# A nanobody against a bacterial stress protein

The surface covered by this binder ran along a helical stretch of the target, through a short loop and onto a strand. The target was a stress protein from Pseudomonadota, possibly just one domain of it, and the binder was a 123-residue nanobody. Every structure and every effect you will meet here came from computation, with no experiment behind it.

The target sequence: MLQHYVFIKYQDHTPADHIDTFIEKMQALKDRIEEIKTLHIGRDELKEARSWDLILDMQFASIEDLRRYQVHPEHQAIMAFNDPHVADVGAIDFGQ

The starting nanobody: QVQLQESGGGLVQAGGSLRLSCTTSGLLYLVMIYSWFRQAPGEEREFVGAIKRRRGNTDYADSVKGRFTISRDNAKNTFYLQMNSLKTEDTAVYYCAAGAGRDPSSEESYAYWGQGTQVTVSS

Predicted complex (target, then binder):
């Protein structure tokens, strides 16, 4: 199993509805892309200077499956929807 | 799956200024960093400068610090190289590049490249 974490920081002017819509789109994607084995999405509550805004916690069978997910047209559409509001992205990937 | 196209090259007198543009399209969420490289005839391609796509922090080669400025306009999917106080040694083909690598000055950090635009600085 490959563990895939993505941390997202949004720009200061980002509407709250945008983040809600992104979460909805990602959750719906879980049922449409077989390579996604698990998906958990966390919203930061402390809102400190060091805090990110959102975490995607995902598992895949392999790096190859992650790459298939990344180029999937529905994932690409969601990323294009989200990208204009993103201030920063962090990621870490490791085997379990 | 990112396309880049340079524009704005040309002939300019030493001491003059020129602004290059690089228009980007495609899967831009794959891009963490934009850069400019240049290649003079008979020379290896060399790093000029880079800008982080989202954060906007910059890095420059020593030879251009203080004279060149990189900026980006994410709403237009375009980034720029403002070249001031140009010297004849700045004559080169200038390439824009995009990628996700960790070392801004390494060509290996950039998976996507433009075709190049000629800049000629006359004395």
């Amino acid at each position: 199993m490959l563990q895939h974490y993505v941390f997202i920081k949004y720009q200061d002017h980002t509407p709250a509805d945008h983040i809600d819509t992104f979460i909805e789109k990602m959750q719906a994607l879980k049922d449409r892309i077989e390579e996604i084995k698990t998906l958990h999405i966390g919203r930061d509550e402390l809102k400190e200077a060091r805090s990110w805004d959102l975490i995607l916690d995902m598992q895949f069978a392999s790096i190859e499956d992650l790459r298939r997910y990344q180029v999937h047209p529905e994932h690409q559409a969601i990323m294009a929807f989200n990208d204009p509001h993103v201030a920063d992205v962090g990621a870490i990937d490791f085997g379990q | 799956q990112v396309q880049l196209q340079e524009s704005g090259g040309g002939l300019v007198q030493a001491g003059g200024s020129l602004r290059l543009s690089c228009t980007t399209s495609g899967l831009l969420y794959l891009v963490m960093i934009y850069s400019w490289f240049r290649q003079a005839p008979g020379e290896e391609r060399e790093f000029v400068g880079a800008i982080k796509r989202r954060r906007g922090n910059t890095d420059y080669a020593d030879s251009v610090k203080g004279r060149f400025t990189i900026s980006r306009d994410n709403a237009k999917n375009t980034f720029y190289l403002q070249m001031n106080s140009l010297k004849t040694e700045d004559t080169a083909v200038y390439y824009c590049a995009a990628g996700a690598g960790r070392d801004p000055s390494s060509e290996e950090s950039y998976a996507y490249w433009g075709q190049g635009t000629q800049v000629t600085v006359s004395s």

Residues were numbered sequentially along each chain, without an antibody numbering scheme. At the outset, the binder's CDR1 loop faced the helical stretch: L27 rested against target Q76, while Y29 hydrogen-bonded to the backbone of target Q70 and touched M79 and D83. From CDR2, binder R53 and R54 formed salt bridges with target D83, R54 also touched V86, and binder R55 paired with target D88.

A script chose the mutations. Each candidate was built from, and compared with, the best design up to that point, the parent sequence.

## 1. L27T/R53Y

In simulations of the complex, L27T/R53Y bound far less favorably than the parent sequence. Threonine offered less greasy surface than the leucine beside target Q76, and tyrosine lacked the charge for a salt bridge with D83. Either could have mattered, but no reliable binding arrangement emerged to help separate them.

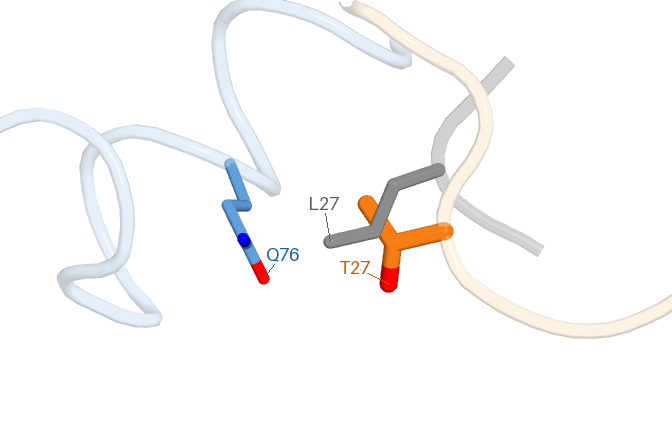
L27T near target Q76, with the old side chain in gray, the new one in orange and target residues in blue. Each close-up shows one of several predicted models, with close polar atoms joined by dashes; some don't hold up in repeat predictions, and the text doesn't count them.

## 2. L27I

Set against the parent sequence, L27I ranked higher for predicted binding and took its place. Isoleucine kept the contact with target Q76, and over in CDR2, binder R54 gained one with D88. Isoleucine is as hydrophobic as leucine but branches closer to the backbone, so a difference in fit may have explained the gain.

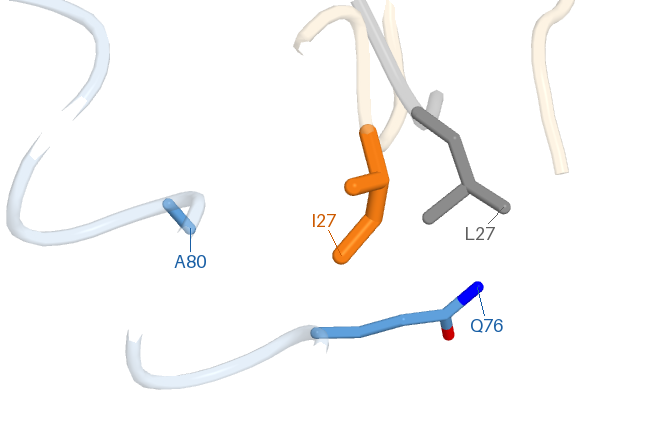
L27I beside target Q76 and A80.

## 3. Y29H/L30H

Next came Y29H/L30H, and predicted affinity worsened sharply. In the parent sequence, binder Y29 hydrogen-bonded to target H75 and the Q70 backbone and lay against H75, M79 and D83, while binder L30 touched Q70. The candidate could not be placed with confidence. Polar histidines may have been poor substitutes for that largely nonpolar contact surface.

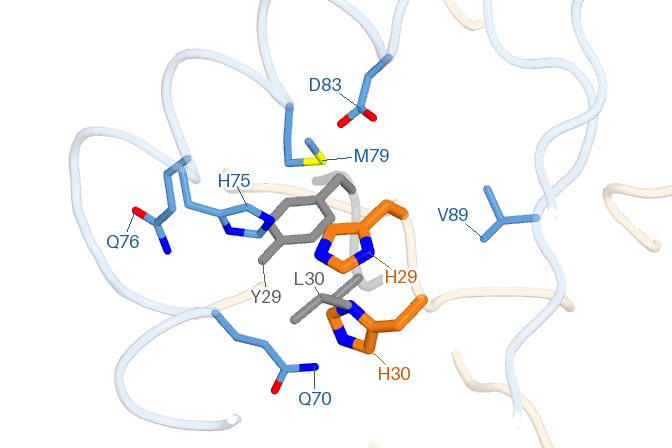
Y29H/L30H with target Q70, H75, Q76, M79, D83 and V89.

## 4. R53K/R55P

The binder received R53K/R55P, and the result was a steep decline in computed binding. Lysine preserved the salt bridge to target D83, but proline gave up the one to D88 and made no steady contact. Binder R54 gained a hydrogen bond to the D83 backbone, while Y29 lost touch with that residue. The missing D88 interaction was a plausible cost, though neither mutation was tested alone.

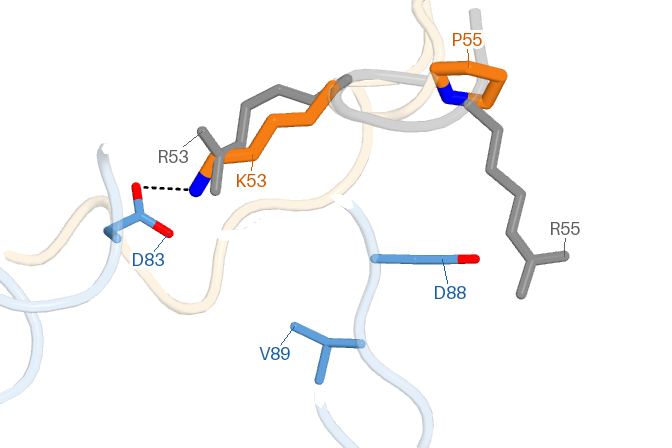
R53K/R55P near target D83, D88 and V89.

## 5. I27R/R53K

With I27R/R53K, the modelled hold on the target loosened greatly. A long, charged arginine replaced the isoleucine against target Q76, while lysine retained the positive charge that had faced D83. The arginine was the more drastic substitution, but without a trustworthy model of the complex it remained only a suspect.

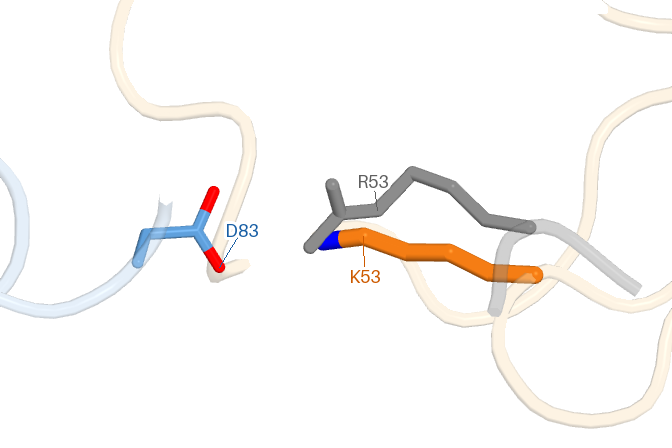
R53K near target D83, with the variant laid onto the earlier design's pose.

## 6. Y29D

In simulation, Y29D bound much less favorably than the parent sequence, and no convincing complex formed. This single mutation removed the ring lying against target H75 and M79, along with the tyrosine's hydrogen bonds. It also put a negative charge where the side chain had touched D83, so repulsion may have compounded the lost packing.

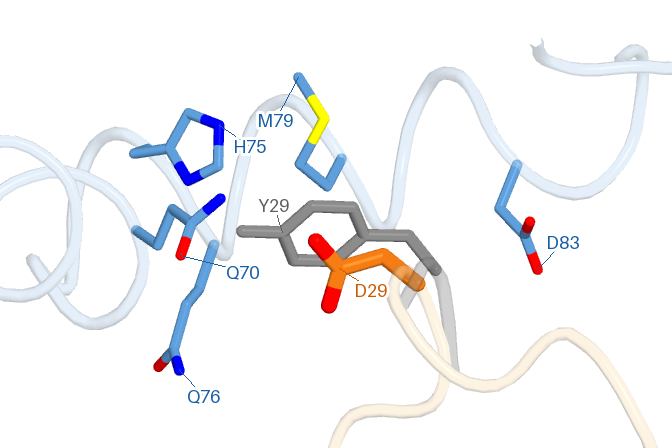
Y29D among target Q70, H75, Q76, M79 and D83.

## 7. Y29R/L30P/R53S/R54Q

Compared with the parent sequence, Y29R/L30P/R53S/R54Q ranked far lower for predicted binding. It replaced the binder's tyrosine and leucine on the helical stretch and removed both positive charges paired with target D83. With both loops altered and the binder's position unresolved, no single mutation could be blamed.

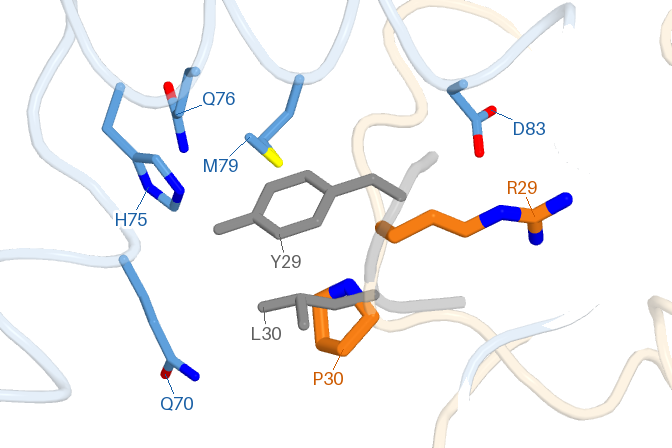
Y29R/L30P with target Q70, H75, Q76, M79 and D83, the variant laid onto the earlier design's pose.

## 8. I27L/Y29F/V31I/R54Y

For I27L/Y29F/V31I/R54Y, computed affinity worsened. Binder L27 still met target Q76, and I31, like the valine before it, made no steady contact. F29 touched Q70, H75 and M79 but lacked the tyrosine's hydrogen bonds, and binder L30 lost Q70. Y54 traded the D83 salt bridge for a hydrogen bond and extended the contacts along V86, A87 and D88 to V89. A ring could evidently fit there, although the combination also undid the earlier gain at position 27.

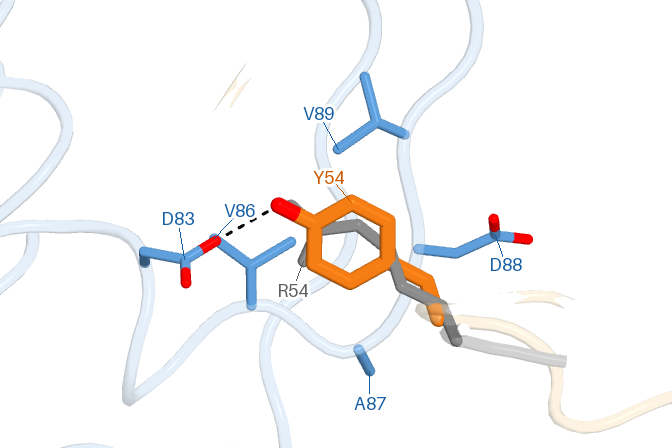
R54Y against target D83, V86, A87, D88 and V89.

## 9. Y29V/R54F

The mutations Y29V/R54F brought essentially no change in predicted binding, and the parent sequence stayed. Valine gave up the tyrosine's hydrogen bonds and nestled against target Q70, Q76 and M79. Phenylalanine gave up the salt bridge and lay across D83, V86, D88 and V89. Binder I27 gained V71, R55 made a backbone-to-backbone hydrogen bond with A87, and L30 lost Q70. The new contacts apparently balanced the polar ones surrendered.

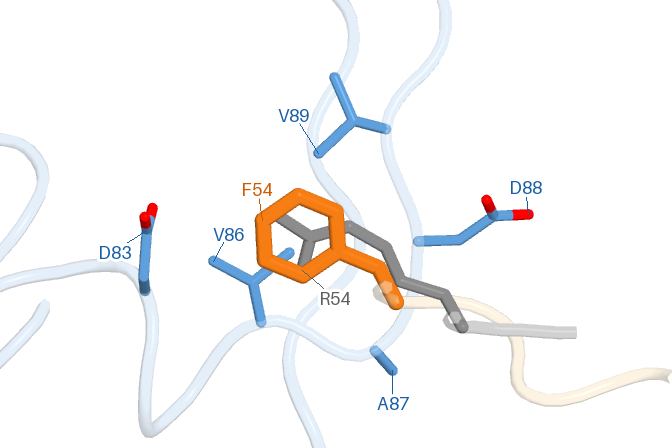
R54F with target D83, V86, A87, D88 and V89.

## 10. Y29V/R54F/R55P/D103R

With Y29V/R54F/R55P/D103R, the predicted hold tightened, and all four mutations entered the parent sequence. V29 touched target Q76 and M79, binder I27 gained V71, and F54 spread over D83 and V86 through V89. P55 rested against D88 in place of the salt bridge. In CDR3, position 103 made no steady contact before or after.

Set beside the previous candidate, the gain pointed to R55P, D103R or both. Proline restricts the backbone and may have helped position the neighboring F54, a partner it lacked in candidate 4.

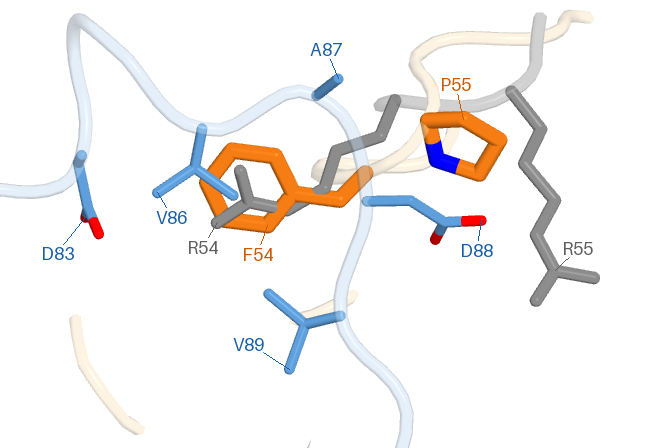
R54F/R55P beside target D83, V86, A87, D88 and V89.

## 11. G26R/I27A/L30W/F54E

Simulated with the target, G26R/I27A/L30W/F54E bound far less favorably than the parent sequence and found no dependable position. Binder G26 had only grazed target Q76, while I27 touched V71 and L30 touched Q70 and V71. The mutations reshaped that whole patch and replaced the F54 ring with an acid near D83 and D88. Poor fit and charge repulsion were both plausible.

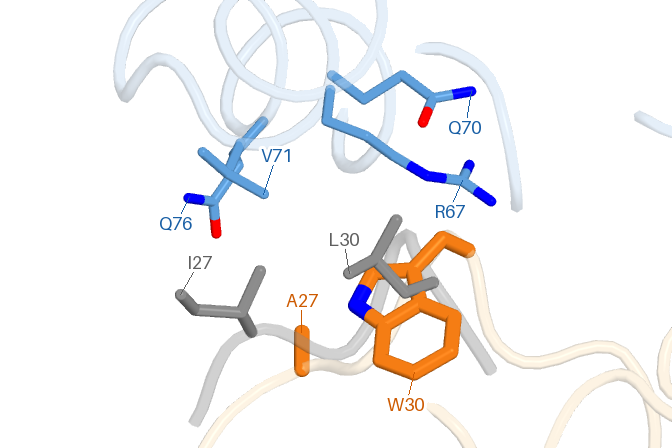
L30W/I27A near target R67, Q70, V71 and Q76, with the variant laid onto the earlier design's pose.

## 12. L30I/F54I

Judged against the parent sequence, L30I/F54I ranked much lower for computed binding. I30 kept target Q70 but lost V71, and I54 kept V86, D88 and V89 but lost D83 and A87. Both positions stayed hydrophobic, which suggested that shape and reach mattered too, at one site or both.

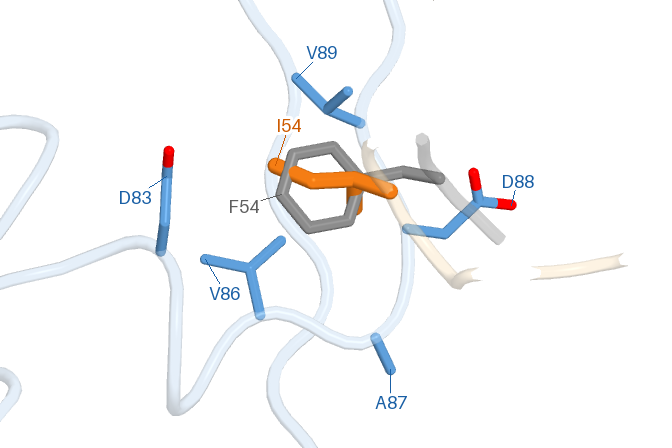
F54I with target D83, V86, A87, D88 and V89.

## 13. V29N/L30E/F54I/P55Y

Then came V29N/L30E/F54I/P55Y, for which predicted affinity fell steeply. Polar side chains replaced the binder's valine at target Q76 and M79 and its leucine at Q70 and V71. CDR2 lost both the phenylalanine along the strand and the proline beside D88. The complex was too uncertain to show which loss counted most.

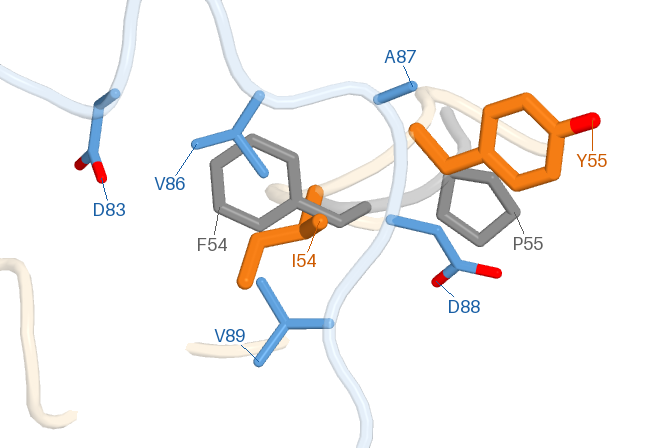
F54I/P55Y near target D83, V86, A87, D88 and V89, with the variant laid onto the earlier design's pose.

## 14. I27S/L30F/F54Q/P55Q

Introducing I27S/L30F/F54Q/P55Q produced a large decline in modelled binding, with no credible docking arrangement. Serine shortened the side chain that had met target V71, and phenylalanine added bulk near Q70. Glutamines replaced the pair covering D83 and the strand. A loss of nonpolar packing in both loops was a reasonable, but unproven, explanation.

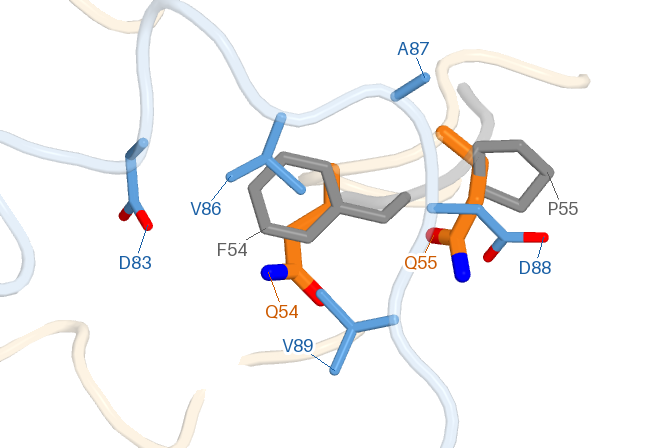
F54Q/P55Q near target D83, V86, A87, D88 and V89, with the variant laid onto the earlier design's pose.

## 15. V31I/R53K

With V31I/R53K, the computed hold tightened, and this candidate became the parent sequence. K53 formed a salt bridge with target D83 just as arginine had, and position 31 still made no steady contact, so the contacts did not explain the gain. Both mutations had appeared in poorer candidates, a reminder that a combination's outcome is no verdict on each member.

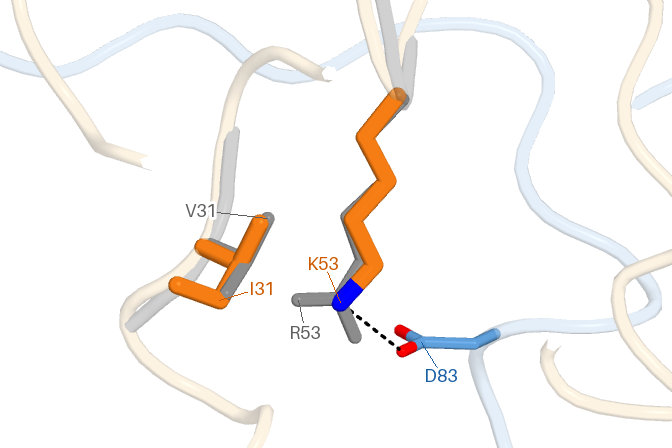
R53K/V31I with target D83.

## 16. P55L

In the simulated complex, P55L bound far less favorably than the parent sequence. Leucine still touched target D88 and even added a backbone-to-backbone hydrogen bond with A87, but binder F54 lost its contact with D88. This single mutation supported the idea that proline helped seat the neighboring ring.

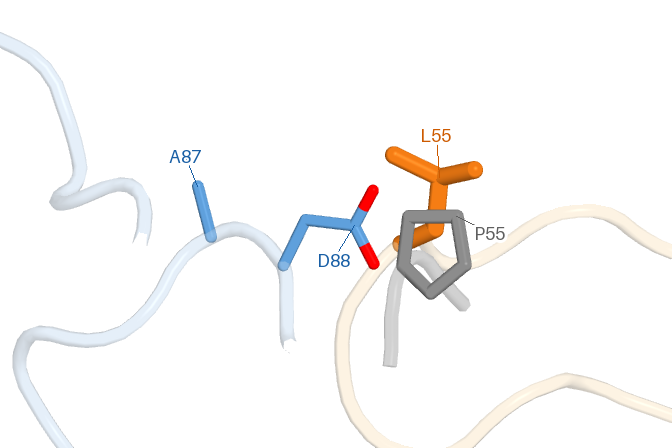
P55L beside target A87 and D88.

## 17. V29Y

Ranked against the parent sequence, V29Y came out far lower for predicted binding. Valine had fitted against target V71, Q76 and M79. Tyrosine kept M79 but exchanged the others for Q70 and H75, without recovering its earlier hydrogen bonds. The starting residue apparently no longer suited an interface that had changed around it.

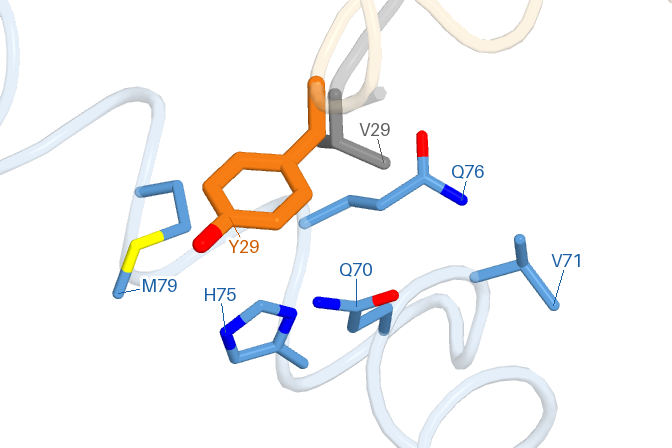
V29Y among target Q70, V71, H75, Q76 and M79.

## 18. V29N/L30Y

For V29N/L30Y, predicted affinity worsened. N29 retained only target M79, losing V71 and Q76, while Y30 kept Q70 and reached R67. The contact with V71 passed from binder I27 to L28, suggesting that the loop had shifted. The added reach apparently failed to offset the thinner packing, though the two mutations were not separated.

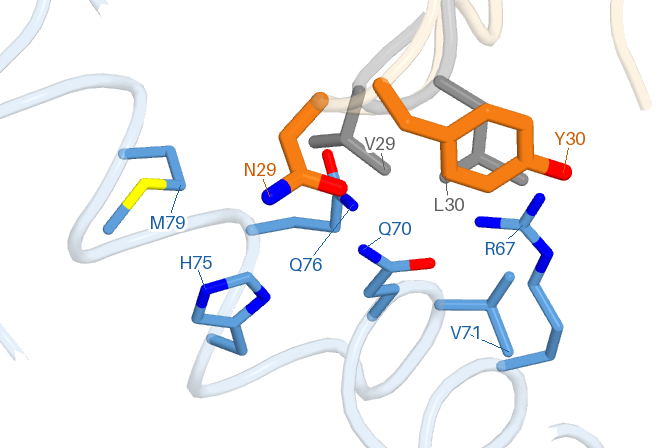
V29N/L30Y with target R67, Q70, V71, H75, Q76 and M79.

## What this target wanted

The best design was candidate 15, carrying L27I/Y29V/V31I/R53K/R54F/R55P/D103R. Its interface was modelled with confidence, and its predicted binding ranked far above that of the start.

Its sequence: QVQLQESGGGLVQAGGSLRLSCTTSGILVLIMIYSWFRQAPGEEREFVGAIKKFPGNTDYADSVKGRFTISRDNAKNTFYLQMNSLKTEDTAVYYCAAGAGRRPSSEESYAYWGQGTQVTVSS

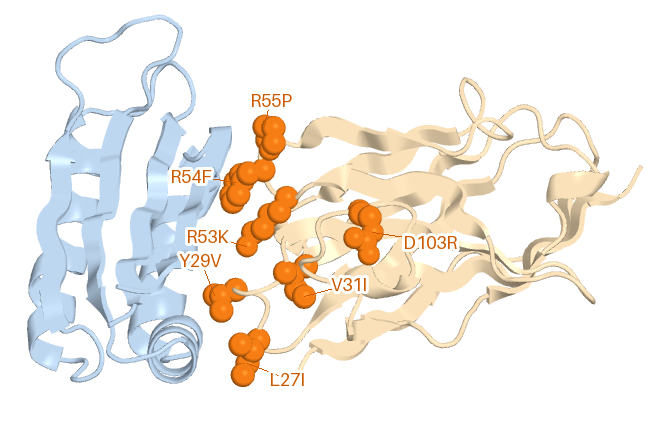
The whole final complex, with the target in pale blue, the binder in pale orange and side chains that differ from the start as orange spheres.

On the helical stretch, the predictions favored aliphatic binder side chains: isoleucine at 27 against target V71, valine at 29 against V71, Q76 and M79, and leucine at 30 against Q70. In CDR2, they favored a positive charge at 53, finally lysine, paired with target D83, and a phenylalanine at 54 lying across D83 and V86 through V89. Beside that ring, they favored proline at 55 against D88. Binder I31 and R103 came along in improved combinations, but made no steady contact and earned no individual credit.

The predictions argued against aspartate at 29 and, once the interface had changed, against tyrosine at 29 or leucine at 55. Combinations that put charged or small polar residues into the CDR1 patch, or removed the F54 ring, also fared poorly. Overall, they favored closely fitted nonpolar side chains around a retained salt bridge to D83, with each residue judged in the company of its neighbors.